Biochemist: The target is thioredoxin: MALEITDATFDEVVLKSDKPVVVDFWAAWCGPCRMVGPIIEEVSAEYDGKAVVGKVDVDANQEFAAKYGVRNIPTVLVFKNGEIVNRQVGVSPKKVYTDAIDAVL

The starting design is an antibody Fv: VH: QVQLQQPGAELVKPGTSMKLSCKASGYTFTNSFIHWVKQRPGQGLEWIGMIFPDFDYFKYNENFKSKATLTVDKSSSTAYMQFSSLTSEDSAVYYCVREGYQRIGANDDDAYWGQGTTLTVSS VL: DIVLTQSPASLAVSLGQRATISCRASESFRAGGSKALHWYQQKPGQPPKLLIFRVSKRNSGIPVRFSGSGSRTDFTLTINPVEADDVATYYCHQSGGLEYTFGSGTKLEIK

The two are predicted to dock like this:
Amino acid sequence: MALEITDATFDEVVLKSDKPVVVDFWAAWCGPCRMVGPIIEEVSAEYDGKAVVGKVDVDANQEFAAKYGVRNIPTVLVFKNGEIVNRQVGVSPKKVYTDAIDAVL
Amino acid sequence: QVQLQQPGAELVKPGTSMKLSCKASGYTFTNSFIHWVKQRPGQGLEWIGMIFPDFDYFKYNENFKSKATLTVDKSSSTAYMQFSSLTSEDSAVYYCVREGYQRIGANDDDAYWGQGTTLTVSS
Amino acid sequence: DIVLTQSPASLAVSLGQRATISCRASESFRAGGSKALHWYQQKPGQPPKLLIFRVSKRNSGIPVRFSGSGSRTDFTLTINPVEADDVATYYCHQSGGLEYTFGSGTKLEIK
């Protein structure tokens, strides 16, 4: 199950992680985000123990969306060692996300 | 600027098949949903379905699954709705609607409507 | 499917007065999801025109006399003051799921 990531937890969960971290920036009002959510949950289950997978609700948590220039949602960022290694704006097939994780495992 | 061009009117006979077009311009066609909406004369708006042009993702209103097929031609940035076997109940205005990116903090709407095609199915 | 129920179906209002149109969703949107509720104006022979998006935000070029409010399942479009150009049918619309849904419409007339 994808983690809920907040402004307060982002640094510890995402930036200080020893594993790749997949972050889904979303909002409940975002229709297309509803396509990405289930895909992210599948990735979370498939990569349990190998990658951290989480979601940031941009209505409640604005700091890191702003920091990373997330203007359009859904946006999925993949982090490794505190750095962005992949950015996907809009809806993408599951393979796009899994390939991005695999590249940095 | 976003534009969705639809033919203004089509007159067809019952029992035929036809395909309505919706030609998009002014945005990246493959990154937005296209929705189709039916409105019979003097009636409300009915959602038919939607398609995401970048890959074969689509969803239909259950009431329209046997009536309509949604496709796209990415090379011409055109969405299509094809009817199976038209009846007089299919006479309506049909709109295509572009659902764009969902922008954080935006003051602009992400939905743009075509002008609609008036379909008349008449003997 | 979320069903959107509008009331009233038709409304006659004197020029300069307030018109209030209600839209009720058949179930509560998930937290924050009510922000996918929009209001459209439609005049005969024209496509719907967006007035209010995400409950309360006026679309570009829309006069301040149009306003929206509401939460959870209950939403309201207010037109104050009503002008002659406002004669139209008004629809609420939600885009927060994978499917679009529309209210049944409210016809506004000048009395």
């Amino acid at each position: 199950m994808a983690l809920e990531i907040t402004d307060a937890t982002f640094d510890e969960v995402v930036l200080k992680s020893d594993k790749p971290v997949v972050v889904d920036f979303w909002a409940a009002w975002c229709g297309p985000c509803r396509m990405v959510g289930p895909i992210i949950e599948e990735v979370s289950a498939e990569y349990d123990g190998k990658a951290v997978v989480g979601k940031v609700d941009v209505d409640a948590n604005q700091e890191f969306a702003a920091k990373y220039g997330v203007r359009n949602i859904p946006t999925v960022l993949v982090f490794k060692n505190g750095e962005i290694v992949n950015r996907q704006v809009g809806v993408s097939p599951k393979k796009v996300y899994t390939d991005a994780i695999d590249a940095v495992l | 600027q976003v534009q969705l061009q639809q033919p203004g009117a089509e007159l067809v006979k019952p029992g035929t098949s036809m395909k309505l077009s919706c030609k998009a311009s002014g945005y990246t066609f493959t990154n937005s949903f296209i929705h189709w909406v039916k409105q019979r004369p003097g009636q409300g708006l009915e959602w038919i379905g939607m398609i995401f042009p970048d890959f074969d993702y689509f969803k239909y209103n259950e009431n329209f699954k046997s009536k309509a097929t949604l496709t796209v031609d990415k090379s011409s940035s055109t969405a299509y709705m094809q009817f199976s076997s038209l009846t007089s109940e299919d006479s309506a205005v049909y709109y295509c609607v572009r659902e764009g990116y969902q922008r954080i903090g935006a003051n602009d709407d992400d939905a743009y409507w075509g002008q609609g095609t008036t379909l008349t199915v008449s003997s | 499917d979320i069903v959107l129920t509008q009331s009233p179906a038709s409304l006659a209002v004197s020029l300069g007065q307030r018109a209030t149109i209600s839209c009720r969703a058949s179930e509560s949107f998930r937290a924050g999801g009510s922000k996918a509720l929009h209001w459209y104006q439609q005049k005969p022979g024209q496509p719907p025109k967006l007035l209010i998006f995400r409950v309360s935000k006026r679309n570009s070029g829309i006069p301040v006399r149009f306003s929206g409010s509401g939460s959870r399942t209950d939403f309201t479009l207010t037109i104050n003051p009503v002008e002659a150009d406002d004669v139209a049918t008004y629809y609420c619309h939600q885009s927060g799921g994978l499917e679009y849904t529309f209210g049944s419409g409210t016809k506004l007339e000048i009395k």

How does it sit?

Structural biologist: The structures and binding effects here all come from computation, not measurement. Numbering is sequential along each chain; binder residues are marked VH or VL, and the rest are thioredoxin's.

The Fv covers the region around Trp29, Cys30 and Pro32. VL Lys35, Ala36 and Arg54 surround Trp29, and VL Lys35 forms a salt bridge with Asp59. VH Gln102 and Ile104 make backbone hydrogen bonds with Ile73 and Arg71, respectively, while VH aromatics cover Pro32, Met35 and Val91.

Biochemist: What does tryptophan in place of VL Arg54 do?

Structural biologist: Predicted affinity falls sharply. The arginine in CDR-L2 lies against Trp29, whereas the variant cannot be placed reliably. A rigid double ring may not fit where a flexible, charged side chain does.

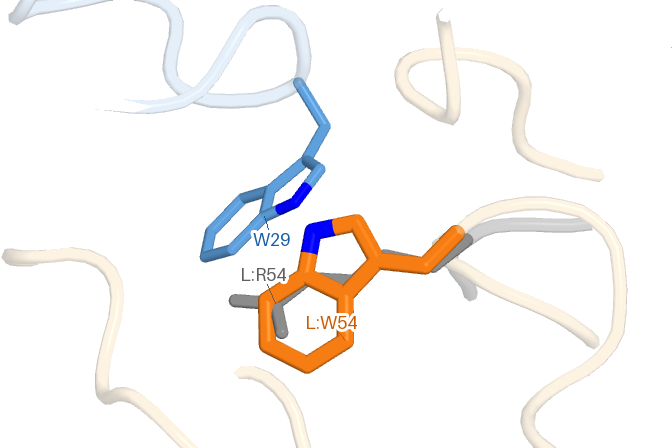
Tryptophan in place of VL Arg54 near Trp29, with the old side chain gray, the new one orange and target residues blue. Here and below, any dashes link polar atoms that lie close in one sampled model; a bond that most other predictions lack is treated as absent in the text.

Biochemist: And asparagine in place of VL Ala31?

Structural biologist: It ranks lower. Either residue at this CDR-L1 position only grazes Ala28, so the contacts leave the loss unexplained.

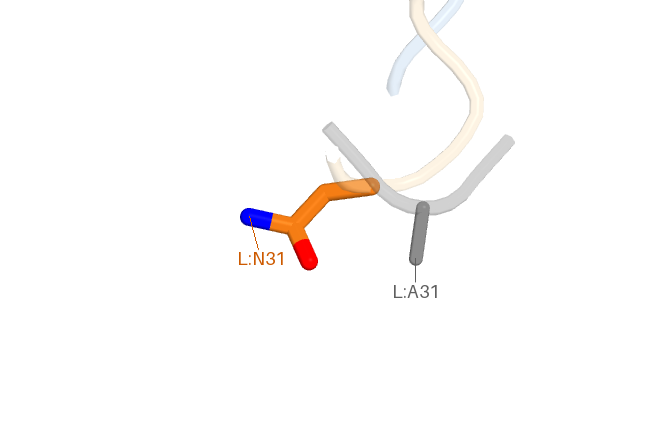
Asparagine in place of VL Ala31, with no target residue near enough to draw.

Biochemist: Tryptophan in place of VH Tyr57?

Structural biologist: Predicted affinity is essentially unchanged. Both rings rest on Met35 from CDR-H2, suggesting that either aromatic serves. The starting design remains the best design so far.

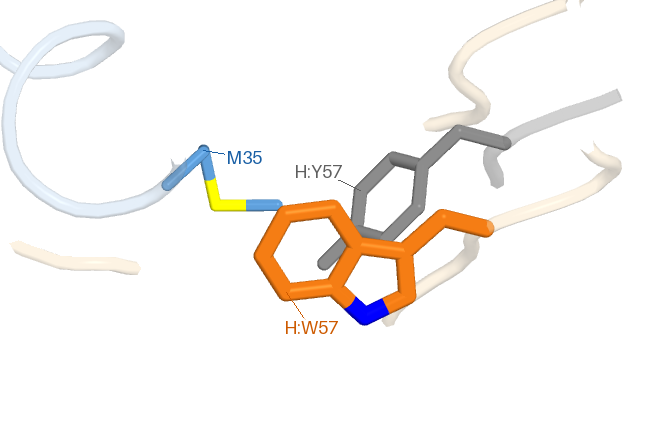
Tryptophan in place of VH Tyr57, beside Met35.

Biochemist: What about proline in place of VH Phe33, with arginine in place of VL Ala31?

Structural biologist: The pair is predicted to bind more tightly, and both edits carry forward. In CDR-H1, the proline keeps the phenylalanine's contact with Pro32 but gives up Met35. The arginine, like the alanine, merely brushes Ala28.

Nearby, VH Phe52 reaches Pro32 and VL Leu98 reaches Met35, while VH Tyr101 leaves Asn72 and VH Gln102 leaves Trp29 and Cys30. The smaller ring may let its neighbours settle differently, but neither edit can be credited alone.

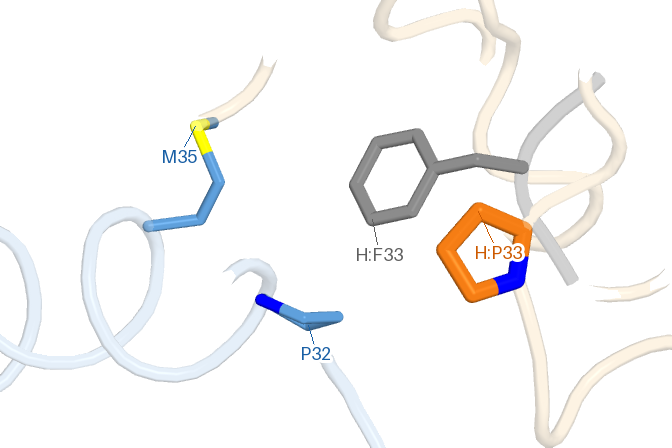
Proline in place of VH Phe33, shown with Pro32 and Met35.

Biochemist: Next, asparagine in place of VL Gly33 and tyrosine in place of VL Leu98?

Structural biologist: That is a large predicted loss. The glycine skims Ala28 and Trp29, and the leucine touches Met35; with both replaced, no dependable binding arrangement emerges. Lost loop flexibility or added bulk could be responsible.

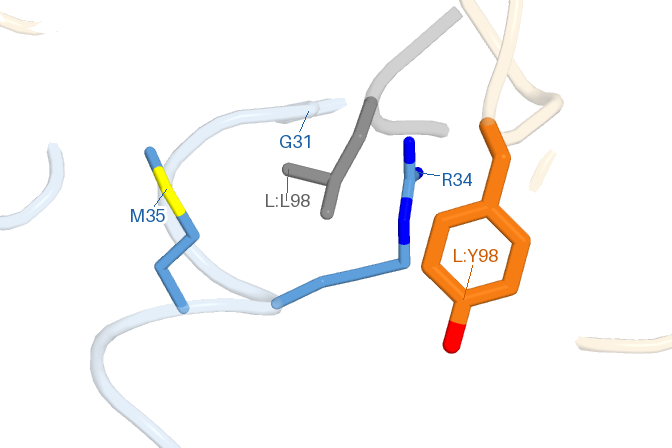
Tyrosine in place of VL Leu98, with Gly31, Arg34 and Met35.

Biochemist: How does tyrosine in place of VH Gln102 fare?

Structural biologist: It is predicted to bind more weakly. The ring adds contacts with Trp29, Cys30 and Pro32 and preserves the backbone bond to Ile73, but glutamine's additional hydrogen bond to that backbone disappears. VH Tyr101 gains contacts, while VH Phe52 loses Pro32. The extra bulk in CDR-H3 may disturb the surrounding fit.

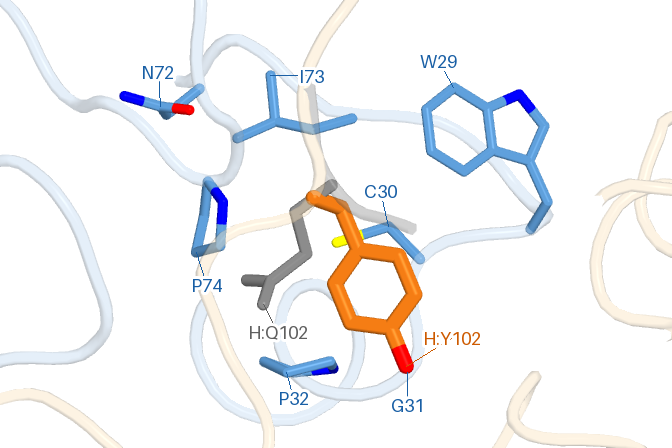
Tyrosine in place of VH Gln102, among Trp29, Cys30, Pro32 and Ile73.

Biochemist: Tyrosine in place of VH Glu99, together with leucine in place of VL Ala36?

Structural biologist: They rank far lower. The glutamate sits against Pro32 and the alanine against Trp29, and the variant's position is too uncertain to assign contacts. Both side chains grow, so crowding is plausible at either site.

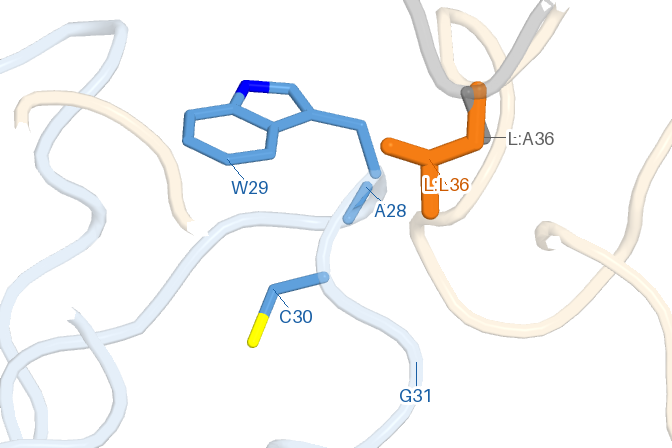
Leucine in place of VL Ala36 near Ala28, Trp29 and Cys30, with the variant laid onto the earlier design's pose.

Biochemist: And threonine in place of VL Ser95?

Structural biologist: Predicted affinity falls. The serine in CDR-L3 only skirts Trp29 and Gly31. The threonine makes a hydrogen bond to Arg34 through its backbone, but VL Leu98 loses Met35. The added methyl perhaps shifts the loop.

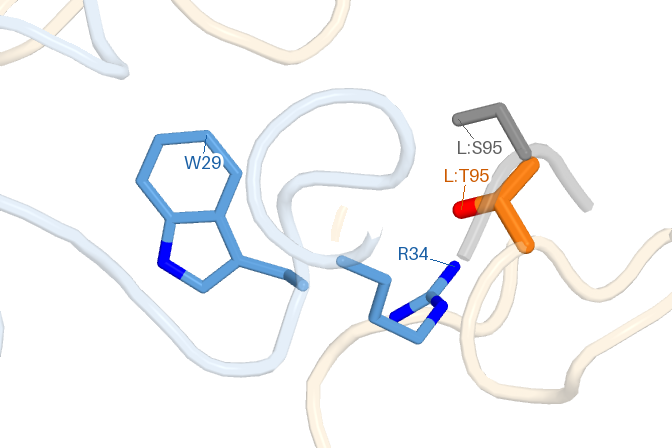
Threonine in place of VL Ser95, near Trp29 and Arg34.

Biochemist: What happens with glutamate in place of VH Tyr101?

Structural biologist: This step is a predicted gain and becomes the best design so far. The tyrosine hardly meets Trp29, and the glutamate hardly meets Asn72. VH Gln102 regains Cys30 and the backbone of VL Ser95 bonds to Arg34, though VL Leu98 loses Met35 and VL Lys35 sits less closely against Asp59. Replacing an underused ring with a polar group may help the loop settle, but direct contacts explain little.

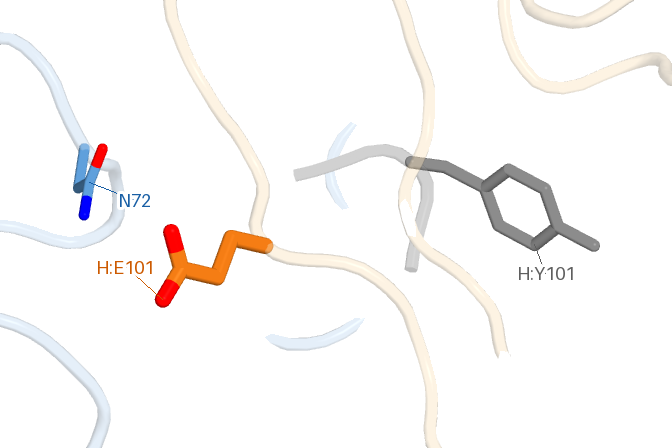
Glutamate in place of VH Tyr101 near Asn72, with the old binder laid onto the new pose.

Biochemist: Then isoleucine in place of VH Asp54 and leucine in place of VH Phe55?

Structural biologist: Together they are predicted to stabilize the complex, and both are kept. The aspartate only brushes Pro93, whereas the isoleucine lies against Val91 and Pro93. The leucine retains the phenylalanine's contact with Val91 and trades Pro93 for Met35 and Ile39. VH Glu101 also gains a hydrogen bond to Asn72. Branched hydrocarbon side chains in CDR-H2 seem to suit this nonpolar patch, though their separate contributions are unknown.

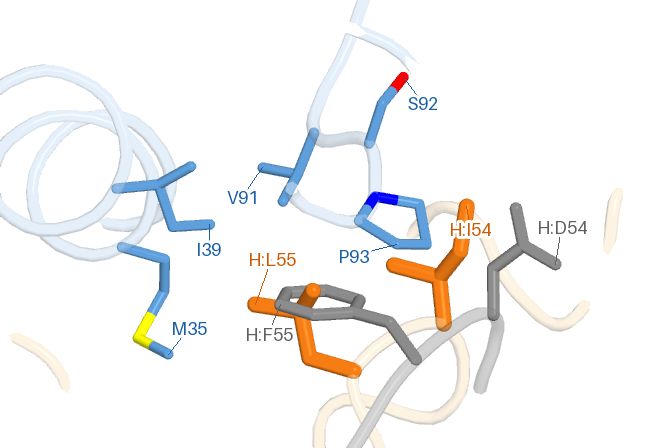
Isoleucine in place of VH Asp54 and leucine in place of VH Phe55, with Met35, Ile39, Val91 and Pro93.

Biochemist: What about tyrosine in place of VL Leu98 by itself?

Structural biologist: It ranks about the same and is not kept. The leucine touches Met35 again in the best design so far, while the tyrosine has no consistent partner, so that contact looks dispensable. This casts suspicion on asparagine at VL 33 in the earlier pair, although the background has since changed.

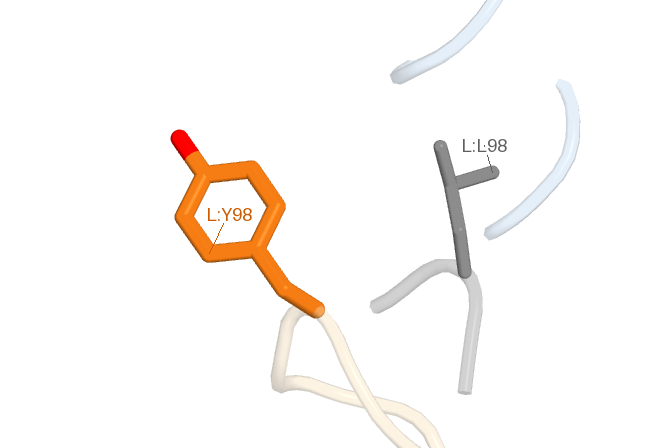
Tyrosine in place of VL Leu98, with the old binder laid onto the new pose and no target residue near enough to draw.

Biochemist: Isoleucine in place of VH Phe58, plus leucine in place of VL Gly96?

Structural biologist: Predicted affinity holds level, so neither carries forward. Neither residue at VH 58 engages the target consistently. The leucine exchanges glycine's backbone hydrogen bond to Arg34 for contacts with Trp29 and Arg34, and VH Phe52 loses Pro32. These changes may cancel.

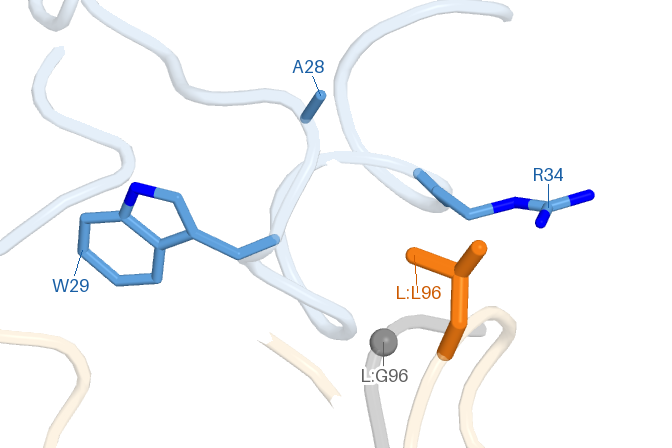
Leucine in place of VL Gly96, with Ala28, Trp29 and Arg34.

Biochemist: And leucine in place of VL Ala36 alone?

Structural biologist: It is predicted to destabilize the complex. Leucine meets Trp29 as alanine does, but VL Lys35 loses its contact there, and the bond between VH Glu101 and Asn72 goes. The larger side chain probably displaces its neighbour.

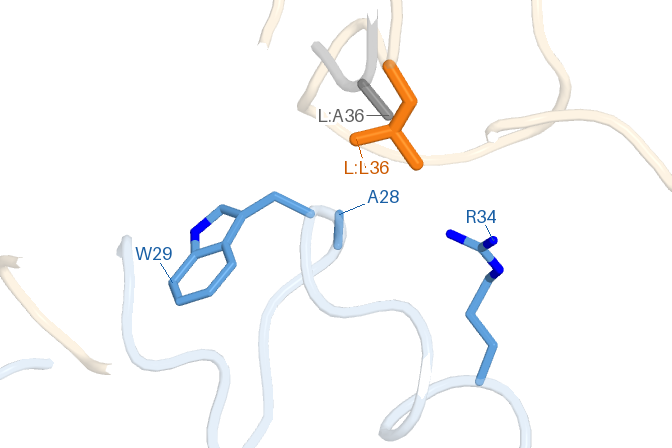
Leucine in place of VL Ala36 near Ala28, Trp29 and Arg34, with the old binder laid onto the new pose.

Biochemist: What if serine in place of VH Ala106 accompanies leucine in place of VL Ala36?

Structural biologist: Predicted affinity falls steeply. The leucine again touches Trp29 while VL Lys35 loses it. The drop exceeds that for leucine alone, implicating the serine in this combination, but neither residue at VH 106 has a lasting target contact to explain it.

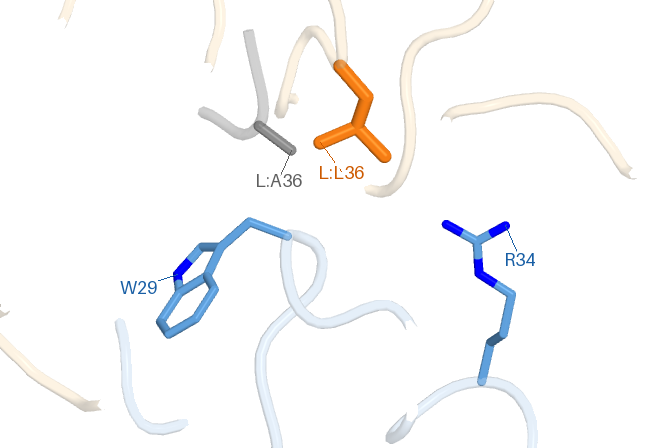
Leucine in place of VL Ala36, shown with Trp29 and Arg34.

Biochemist: Phenylalanine in place of VH Glu99 and tryptophan in place of VH Arg103?

Structural biologist: The pair ranks lower. The phenylalanine loses glutamate's contact with Pro32, while the tryptophan keeps arginine's contact with Asn72 and adds Arg71. VH Glu101 swaps Asn72 for Gly31 and Pro32, VH Gln102 loses Cys30 but gains a hydrogen bond to Ile73, and VH Ile54 loses Val91. CDR-H3 seems to rearrange unfavorably, and either edit could be the cause.

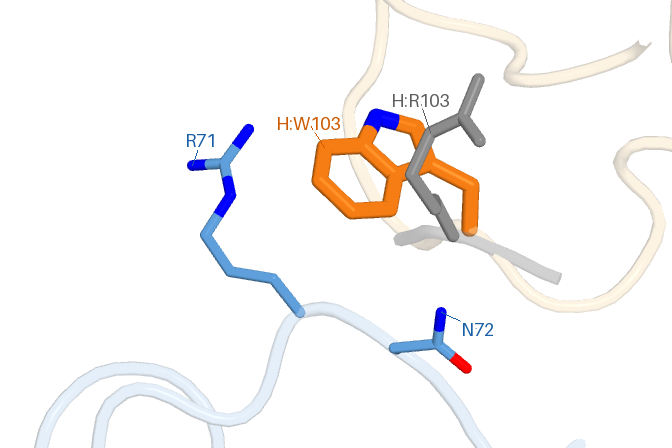
Tryptophan in place of VH Arg103, beside Arg71 and Asn72.

Biochemist: And tryptophan in place of VH Gln102?

Structural biologist: It is predicted to bind more weakly. It keeps glutamine's contacts with Cys30, Pro32 and Ile73, including the backbone bond, and adds Trp29. The contacts show no obvious fault, but tyrosine also loses here, suggesting that this spot prefers a slender polar side chain.

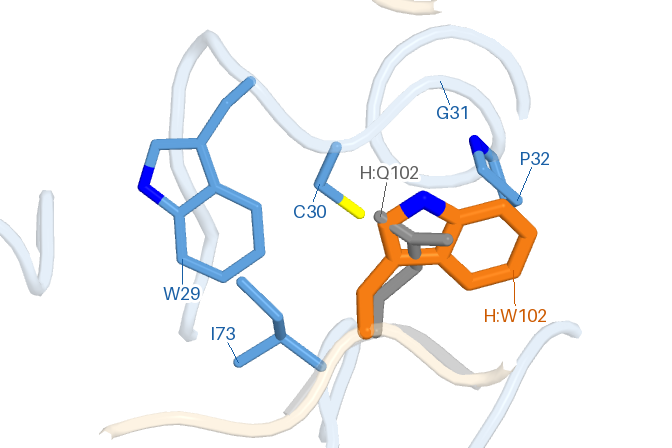
Tryptophan in place of VH Gln102, among Trp29, Cys30, Pro32 and Ile73.

Biochemist: Which design is best overall?

Structural biologist: The one with VH Pro33, Ile54, Leu55 and Glu101 and VL Arg31. It ranks far higher than the start, and its interface is predicted with confidence.

Its sequences are: VH: QVQLQQPGAELVKPGTSMKLSCKASGYTFTNSPIHWVKQRPGQGLEWIGMIFPILDYFKYNENFKSKATLTVDKSSSTAYMQFSSLTSEDSAVYYCVREGEQRIGANDDDAYWGQGTTLTVSS VL: DIVLTQSPASLAVSLGQRATISCRASESFRRGGSKALHWYQQKPGQPPKLLIFRVSKRNSGIPVRFSGSGSRTDFTLTINPVEADDVATYYCHQSGGLEYTFGSGTKLEIK

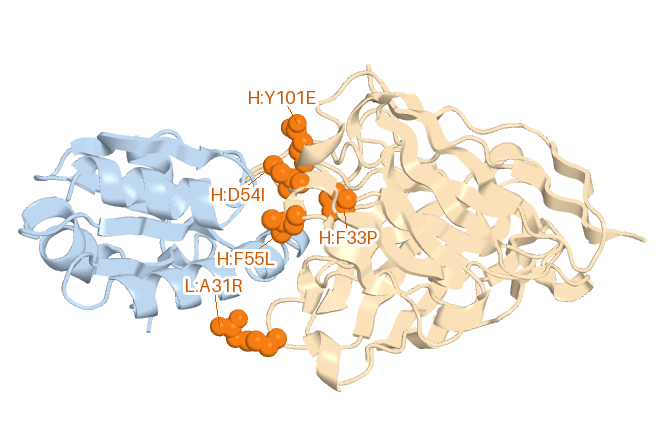
The whole final complex, with thioredoxin pale blue, the binder pale orange and side chains that differ from the start as orange spheres.

Biochemist: So what does thioredoxin want from a binder?

Structural biologist: The predictions favor nonpolar cover over Pro32, Met35, Ile39, Val91 and Pro93, supplied by VH Pro33 and Phe52, branched side chains at VH 54 and 55, and an aromatic at VH 57. In CDR-H3, they favor glutamate at VH 101 near Asn72 and glutamine at VH 102, with VH Gln102 and Ile104 holding the backbone bonds to Ile73 and Arg71. Around Trp29, they favor a small residue at VL 36, arginine at VL 54, and VL Lys35 paired with Asp59.

They disfavor extra bulk at VL 36, 54 and 95 and aromatics at VH 102. Aromatics at VH 99 are suspect too, though they appear only in paired edits. On this surface, added contacts alone do not ensure tighter predicted binding.